Side-chain swaps in a minibinder against the acetyltransferase EpsM

The target is the acetyltransferase EpsM from Pseudomonadota: MRITKKLVIMGAGGFGREVHAWLLDSINKGDCKATSDTVWEIAGFITDVYHAPDAYPNLPPILSRIDDYVPEPNTYVVCGIADPAAKKLLTDRLLAKGAEFFTLIHPTVVIGTNVVIGKGTVICPLTVLSTDLVVGDFVTINSSCTVGHDSRTGNYCTLSGHCDVTGGVTLLEGAFLGSHAVIVPKVVVGEYAVIGAGSVVIRKVAPGVTVFGVPAKRISG

The starting minibinder is: LLDRLSPAAQAYVERQAARALAATGPDPALRYMFLRFYDRDLGREVSVTLVWERGKPEPRVIRVR

Predicted complex (target, then binder):
């Protein structure tokens, strides 16, 4: 008798809809392919915004608000919210209720060796994870990123598309990298720091600081 | 699934898992590890995926290719 495993997407904005697409890829050619014992299905979205009309007719339904989610056996939440602080807040609430999270690694992601990836992390297409590195829990790595050898990406970090995290870099909890950010080797980016899009970070970034530019400089925080 | 590898490869996977657990902290629940290495006795590259489940300090092998 085959077990049906269900996927519930937390967040129904643009990124949540992308996660839906990457889950379809995972079902077709990735970790969620059906076996003799298991079939995966995408049950729908949970979202805390207004119950928006179903403007996208080919998407699965909105099931409930996030706070109304009830964990069930063989049902896994996929994180479709990219903002680090919002992601932490919402995943903490769902974990406290006993929710299980699915780690989504798109089938086109390339992984070296000695790579550890935490729970509830989402890694989008065409990203390269090099070797001897750790990606934490509830990390979001958008498309076409490169994550270098010996790097450490802390929990709840978010990398927008086309980021280059080079060798030995540490991204502490909740760091946010804007599109096309470059972090040079061995730099430490502090907790909940924000790296503006297109920036080249050549030195340590203090917690809570926003930097921007080439080379990146503090602009707030 | 680990028994599909040579004894030397099994020992290597176990050492890497212990090293990863030490590096990621005391509660690695639902973490994944990816290993790729050459198994001399099988004469080919193998890929191993491990998972740590909630409440279990030892990982489970979920894929060997």
């Amino acid at each position: 008798m085959r077990i049906t495993k269900k996927l519930v997407i937390m967040g129904a904005g643009g990124f949540g809809r992308e996660v839906h697409a990457w889950l379809l890829d995972s079902i077709n050619k990735g970790d969620c392919k059906a076996t003799s014992d298991t079939v995966w299905e995408i049950a729908g979205f949970i979202t805390d915004v207004y119950h928006a009309p179903d403007a996208y007719p080919n998407l699965p339904p909105i099931l409930s608000r996030i706070d109304d989610y009830v964990p069930e056996p063989n049902t896994y939440v996929v994180c479709g919210i990219a903002d680090p602080a919002a992601k932490k807040l919402l995943t903490d609430r769902l974990l406290a209720k006993g929710a299980e999270f699915f780690t989504l690694i798109h089938p086109t992601v390339v992984i070296g060796t000695n790579v550890v990836i935490g729970k509830g992390t989402v890694i989008c297409p065409l990203t390269v994870l090099s070797t001897d590195l750790v990606v934490g829990d509830f990390v979001t790595i958008n498309s076409s990123c490169t994550v270098g050898h010996d790097s450490r990406t802390g929990n709840y970090c978010t990398l927008s598309g086309h980021c280059d995290v080079t060798g030995g870099v540490t991204l502490l909890e909740g760091a946010f990298l804007g599109s096309h950010a470059v972090i040079v080797p061995k730099v430490v980016v502090g907790e909940y720091a924000v790296i503006g899009a297109g920036s080249v970070v050549i030195r340590k970034v203090a917690p809570g600081v926003t930097v921007f530019g080439v080379p990146a400089k503090r602009i707030s925080g | 699934l680990l028994d599909r590898l040579s004894p030397a490869a099994q020992a290597y996977v176990e050492r890497q898992a212990a090293r990863a657990l030490a590096a990621t902290g005391p509660d690695p629940a639902l973490r994944y590890m990816f290993l790729r290495f050459y198994d001399r006795d099988l004469g080919r590259e193998v890929s191993v995926t491990l998972v740590w489940e909630r409440g279990k300090p030892e990982p489970r092998v979920i894929r060997v290719r």

All structures and outcomes here are computed predictions, and none has been tested by experiment.

Q: The starting design is the first incumbent, the design to beat. What does F34->R do in the binder's first strand?

A: Predicted affinity falls. F34 rests against the target's I105, I111 and I117, while its backbone hydrogen-bonds to the target's N114 and V115. With arginine, the binder has no reliable placement, probably because a charged group suits this hydrophobic patch poorly.

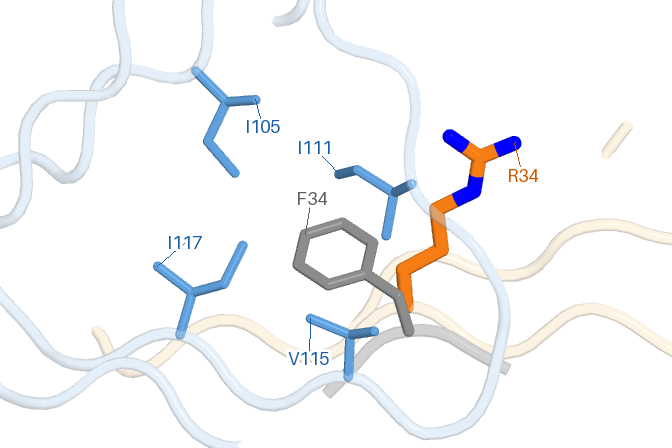
F34->R beside target residues I105, I111, V115 and I117, with the old side chain gray, the new one orange and the target's residues blue. The close-ups each come from a single predicted structure, whose polar contacts are dashed; the discussion ignores those that don't recur across predictions.

Q: How does F34->Y fare at the same position?

A: This design is predicted to bind worse, and its position on the target is uncertain. Tyrosine keeps the ring and adds only a hydroxyl, which may be costly to bury among the target's isoleucines.

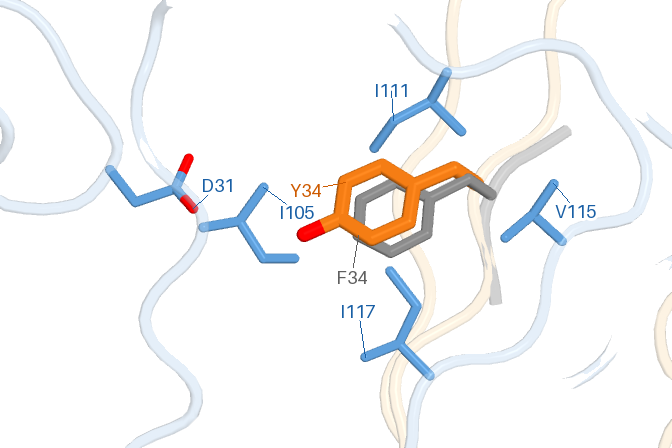
F34->Y with target residues D31, I105, I111, V115 and I117.

Q: What follows from R4->E, a charge reversal in a binder loop?

A: Predicted binding is about unchanged, and the incumbent stays. Neither side chain touches the target consistently. Elsewhere, the binder's L30 loses its packing and backbone hydrogen bond with the target's K119, apparently at little cost.

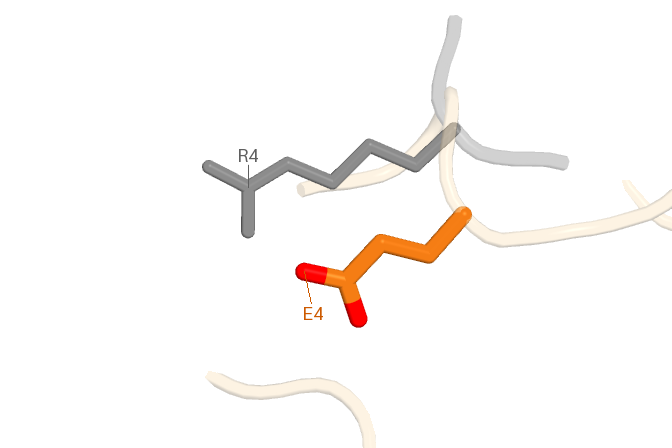
R4->E, with no target residue near enough to draw.

Q: What happens with F34->L?

A: The modelled interface deteriorates, and no dependable bound arrangement emerges. Leucine is hydrophobic but smaller than phenylalanine and not flat, so the target's isoleucine patch seems to select for size and shape as well.

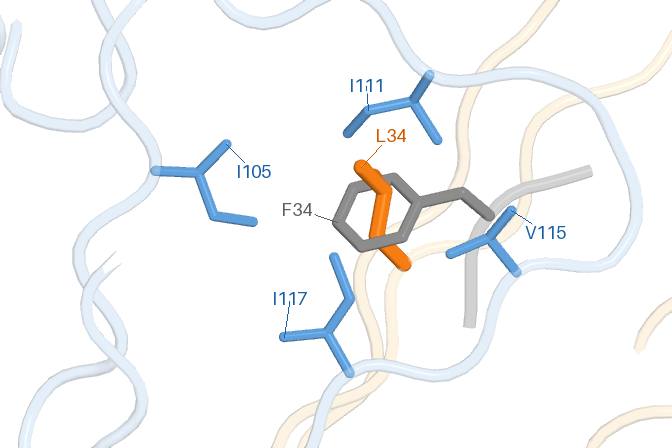
F34->L with target residues I105, I111, V115 and I117.

Q: What does R63->D do in the binder's third strand?

A: It makes little difference to predicted affinity and is not kept. R63 forms a salt bridge with the target's D31, which aspartate cannot do. The new design's placement is uncertain, so contacts cannot explain the tolerance.

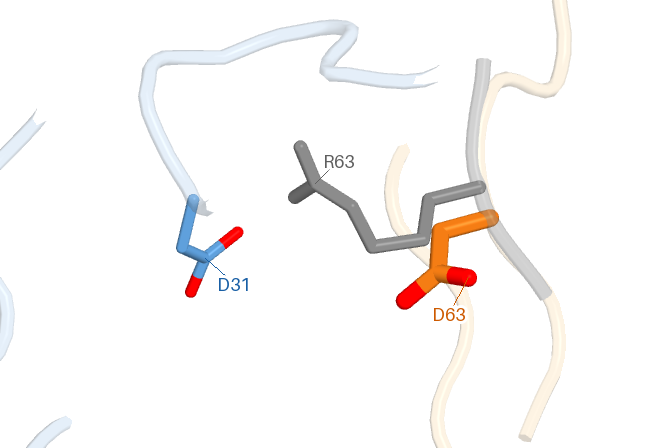
R63->D with the target's D31.

Q: How does R36->E, in the first strand, compare with the incumbent?

A: The swap is expected to hurt. R36 hydrogen-bonds to the backbone of the target's I111, and its own backbone bonds to the target's T113. With glutamate, the binder finds no clear seat. A plausible reason is that glutamate cannot donate a hydrogen bond to a backbone carbonyl as arginine can.

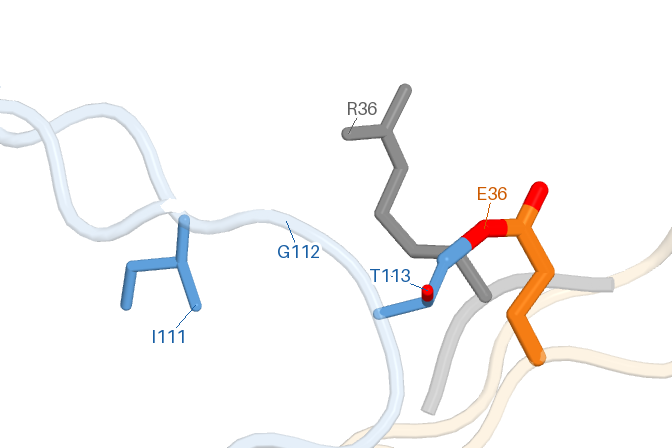
R36->E with target residues I111, G112 and T113.

Q: What comes of making Y32->W and R63->H together?

A: Predicted binding is reduced. In the incumbent, first-strand Y32 lies against the target's T103 and pairs backbones with its I117, while R63 bridges to the target's D31. The new complex is too uncertain to read, and this design alone cannot assign blame to either swap.

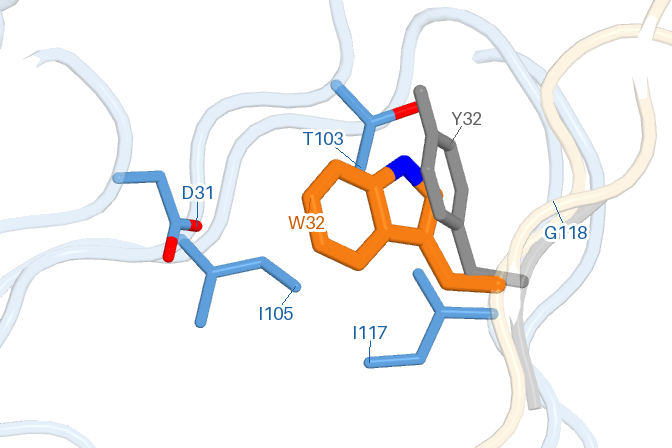
Y32->W with target residues D31, T103, I105, I117 and G118.

Q: What is the effect of L30->I in the first strand?

A: Predicted affinity holds roughly level, so the incumbent remains. Isoleucine keeps the backbone hydrogen bond to the target's K119 but gives up leucine's packing against it, again suggesting that this packing matters little.

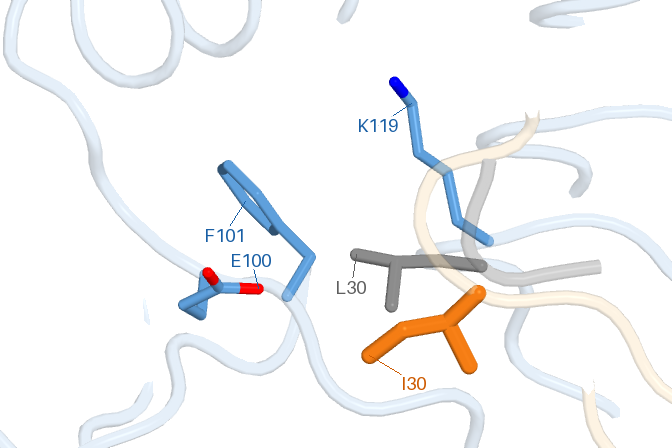
L30->I with target residues E100, F101 and K119.

Q: What does Y32->W do alone?

A: Predicted binding is essentially unchanged, and the swap is set aside. The binder cannot be placed reliably, so whether the larger ring still meets the target's T103 is unknown. The earlier paired loss therefore seems to involve R63->H, alone or in combination.

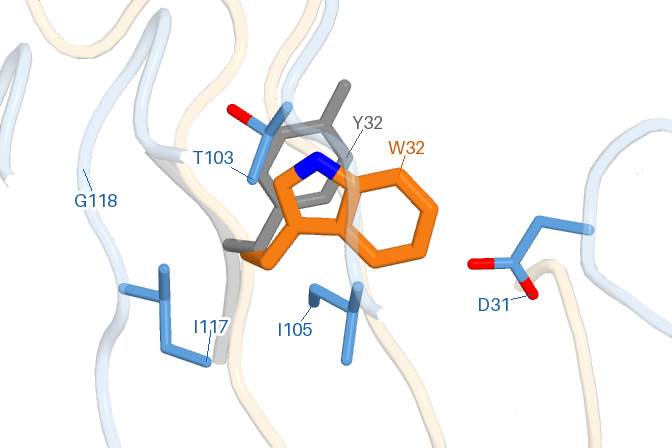
Y32->W with target residues D31, T103, I105, I117 and G118.

Q: How does a design with two first-strand swaps, L30->G and L35->S, fare?

A: The modelled interface improves, and this becomes the incumbent. The backbone of G30 hydrogen-bonds to the target's T103, replacing the leucine's contacts with K119. S35 hydrogen-bonds to the target's N114, where L35 only packed. The binder's Y12, A20 and A23 gain contacts with the target's N114, V116 and V134 respectively, while its M33, R36 and R63 lose theirs with V116, I111 and D31. The binder seems to settle differently, and neither swap can be credited alone.

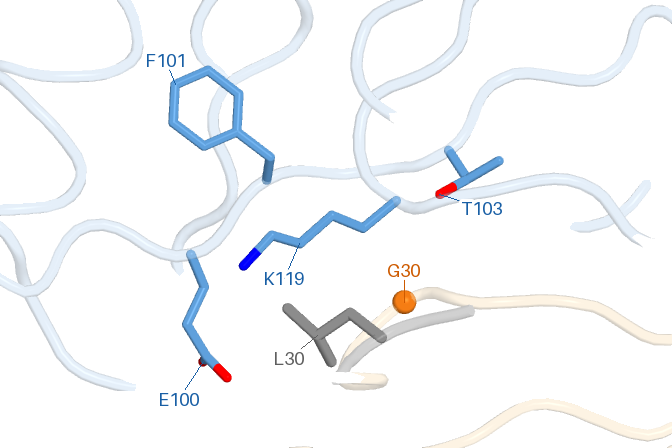
L30->G with target residues E100, F101, T103 and K119.

Q: With G30 and S35 in place, what does A23->R do in the binder's helix?

A: Predicted affinity rises, and the swap is kept. Arginine retains alanine's contact with the target's V134 and also hydrogen-bonds to the backbone of its D132, so the added reach may explain the gain. Nearby, the binder's Q16 now meets the target's N114. The binder's T24 shifts from the target's G136 and D137 onto V116 and V134, as the binder's A20 leaves V116.

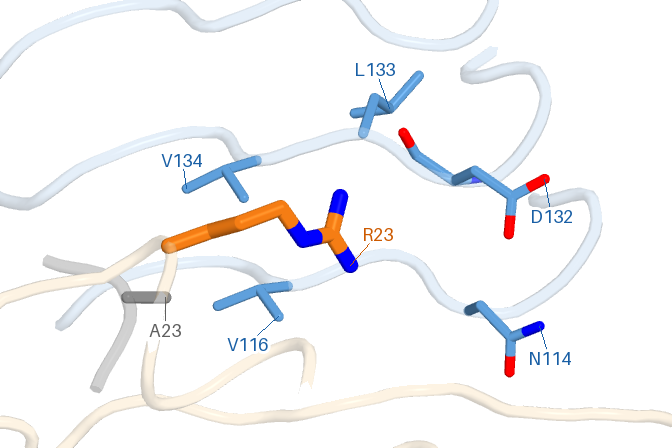
A23->R with target residues N114, V116, D132, L133 and V134.

Q: What about V51->E in the binder's second strand?

A: This design is predicted to bind better and takes over as incumbent. Neither residue makes a steady target contact, so there is no direct explanation. The new contacts lie elsewhere: the binder's Y32 and F34 touch the target's K33 and C32 respectively, and the binder's T49 hydrogen-bonds to that cysteine's backbone.

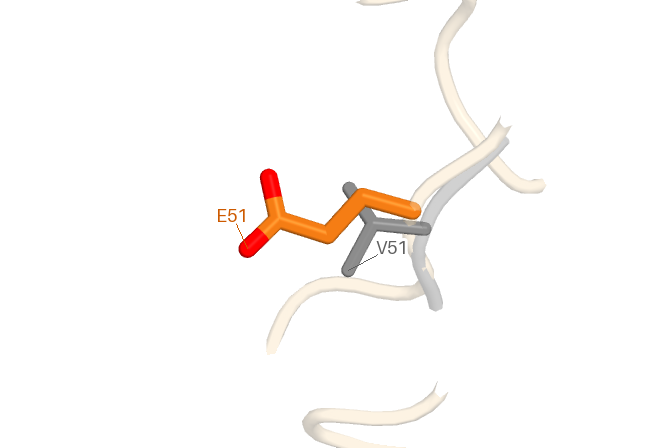
V51->E, with no target residue near enough to draw.

Q: How does the design respond to T24->M in the helix?

A: Predicted affinity falls sharply, and T24 stays. Threonine fits against the target's V116 and V134, whereas methionine leaves the binder without a trustworthy placement. The longer side chain probably lacks room between helix and target.

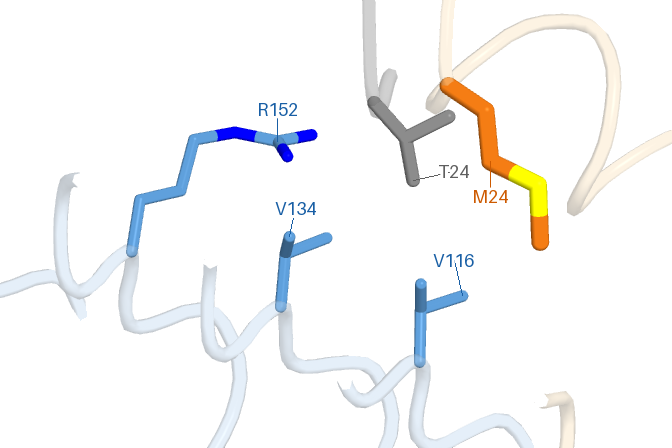
T24->M with target residues V116, V134 and R152.

Q: What happens when S35->L restores the starting residue?

A: The swap is expected to help and is carried forward. Leucine trades serine's hydrogen bond with the target's N114 for packing against it. The binder's R23 exchanges bonds to the target's D132 and R152 for bonds to N114 and the L133 backbone. The binder's R63 gains a bond to the target's A34 backbone, and the binder's Q16 leaves N114. This hints that L30->G drove the earlier paired gain, though the surrounding sequence has since changed.

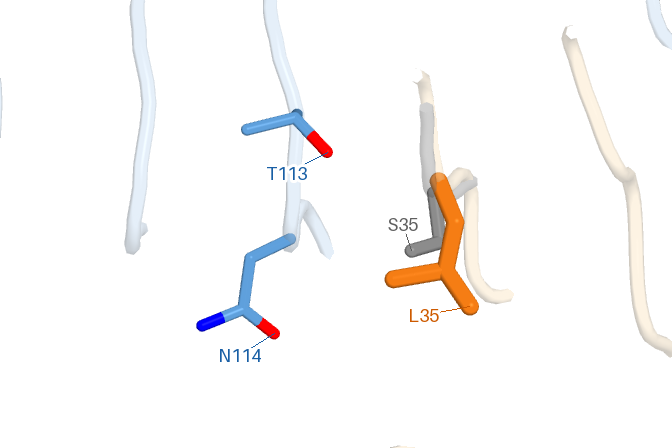
S35->L with target residues T113 and N114.

Q: What does M33->Y do in the first strand?

A: Predicted binding is improved, giving a new incumbent. Methionine, by now back against the target's V116, touches only that residue. Tyrosine spreads over the target's N114, V115 and V116 and hydrogen-bonds to N114, so a broad ring with a polar tip appears to suit this mixed surface. The binder's R23 and R63 also add bonds to the target backbone at D132 and D31 respectively, and its F34 gains packing against the target's V115.

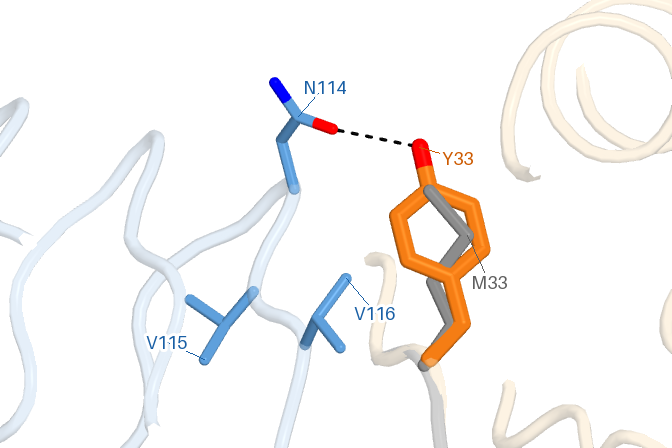
M33->Y with target residues N114, V115 and V116.

The best design overall carries A23->R, L30->G, M33->Y and V51->E. It is predicted to bind far better than the start, with a confidently modelled interface: LLDRLSPAAQAYVERQAARALARTGPDPAGRYYFLRFYDRDLGREVSVTLEWERGKPEPRVIRVR

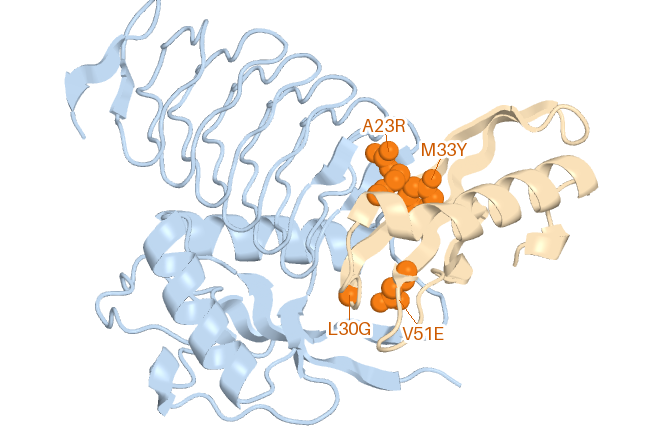
The whole final complex, with the target pale blue, the binder pale orange and the side chains that differ from the start as orange spheres.

The predictions favor a binder whose first strand pairs, through the backbones of Y32 and F34, with the target's N114, V115 and I117. Along that strand they favor phenylalanine at 34 for the isoleucine patch, tyrosine at 33 for packing and hydrogen bonding, and arginine at 36 to reach the target backbone. Leucine is preferred to serine at 35, and the binder's R31, never varied, forms a salt bridge with the target's D137.

Beyond the strand, the predictions favor arginine at binder position 23, reaching the target backbone at N114, D132 and L133. The binder's T49, I62 and R63 meet the target loop from D31 to T35, though a need for those exact side chains is not established. G30 and E51 accompany gains for less certain reasons. The swaps to avoid are arginine, tyrosine or leucine at 34, glutamate at 36, the pairing of W32 with H63, and especially a long methionine in place of the compact T24.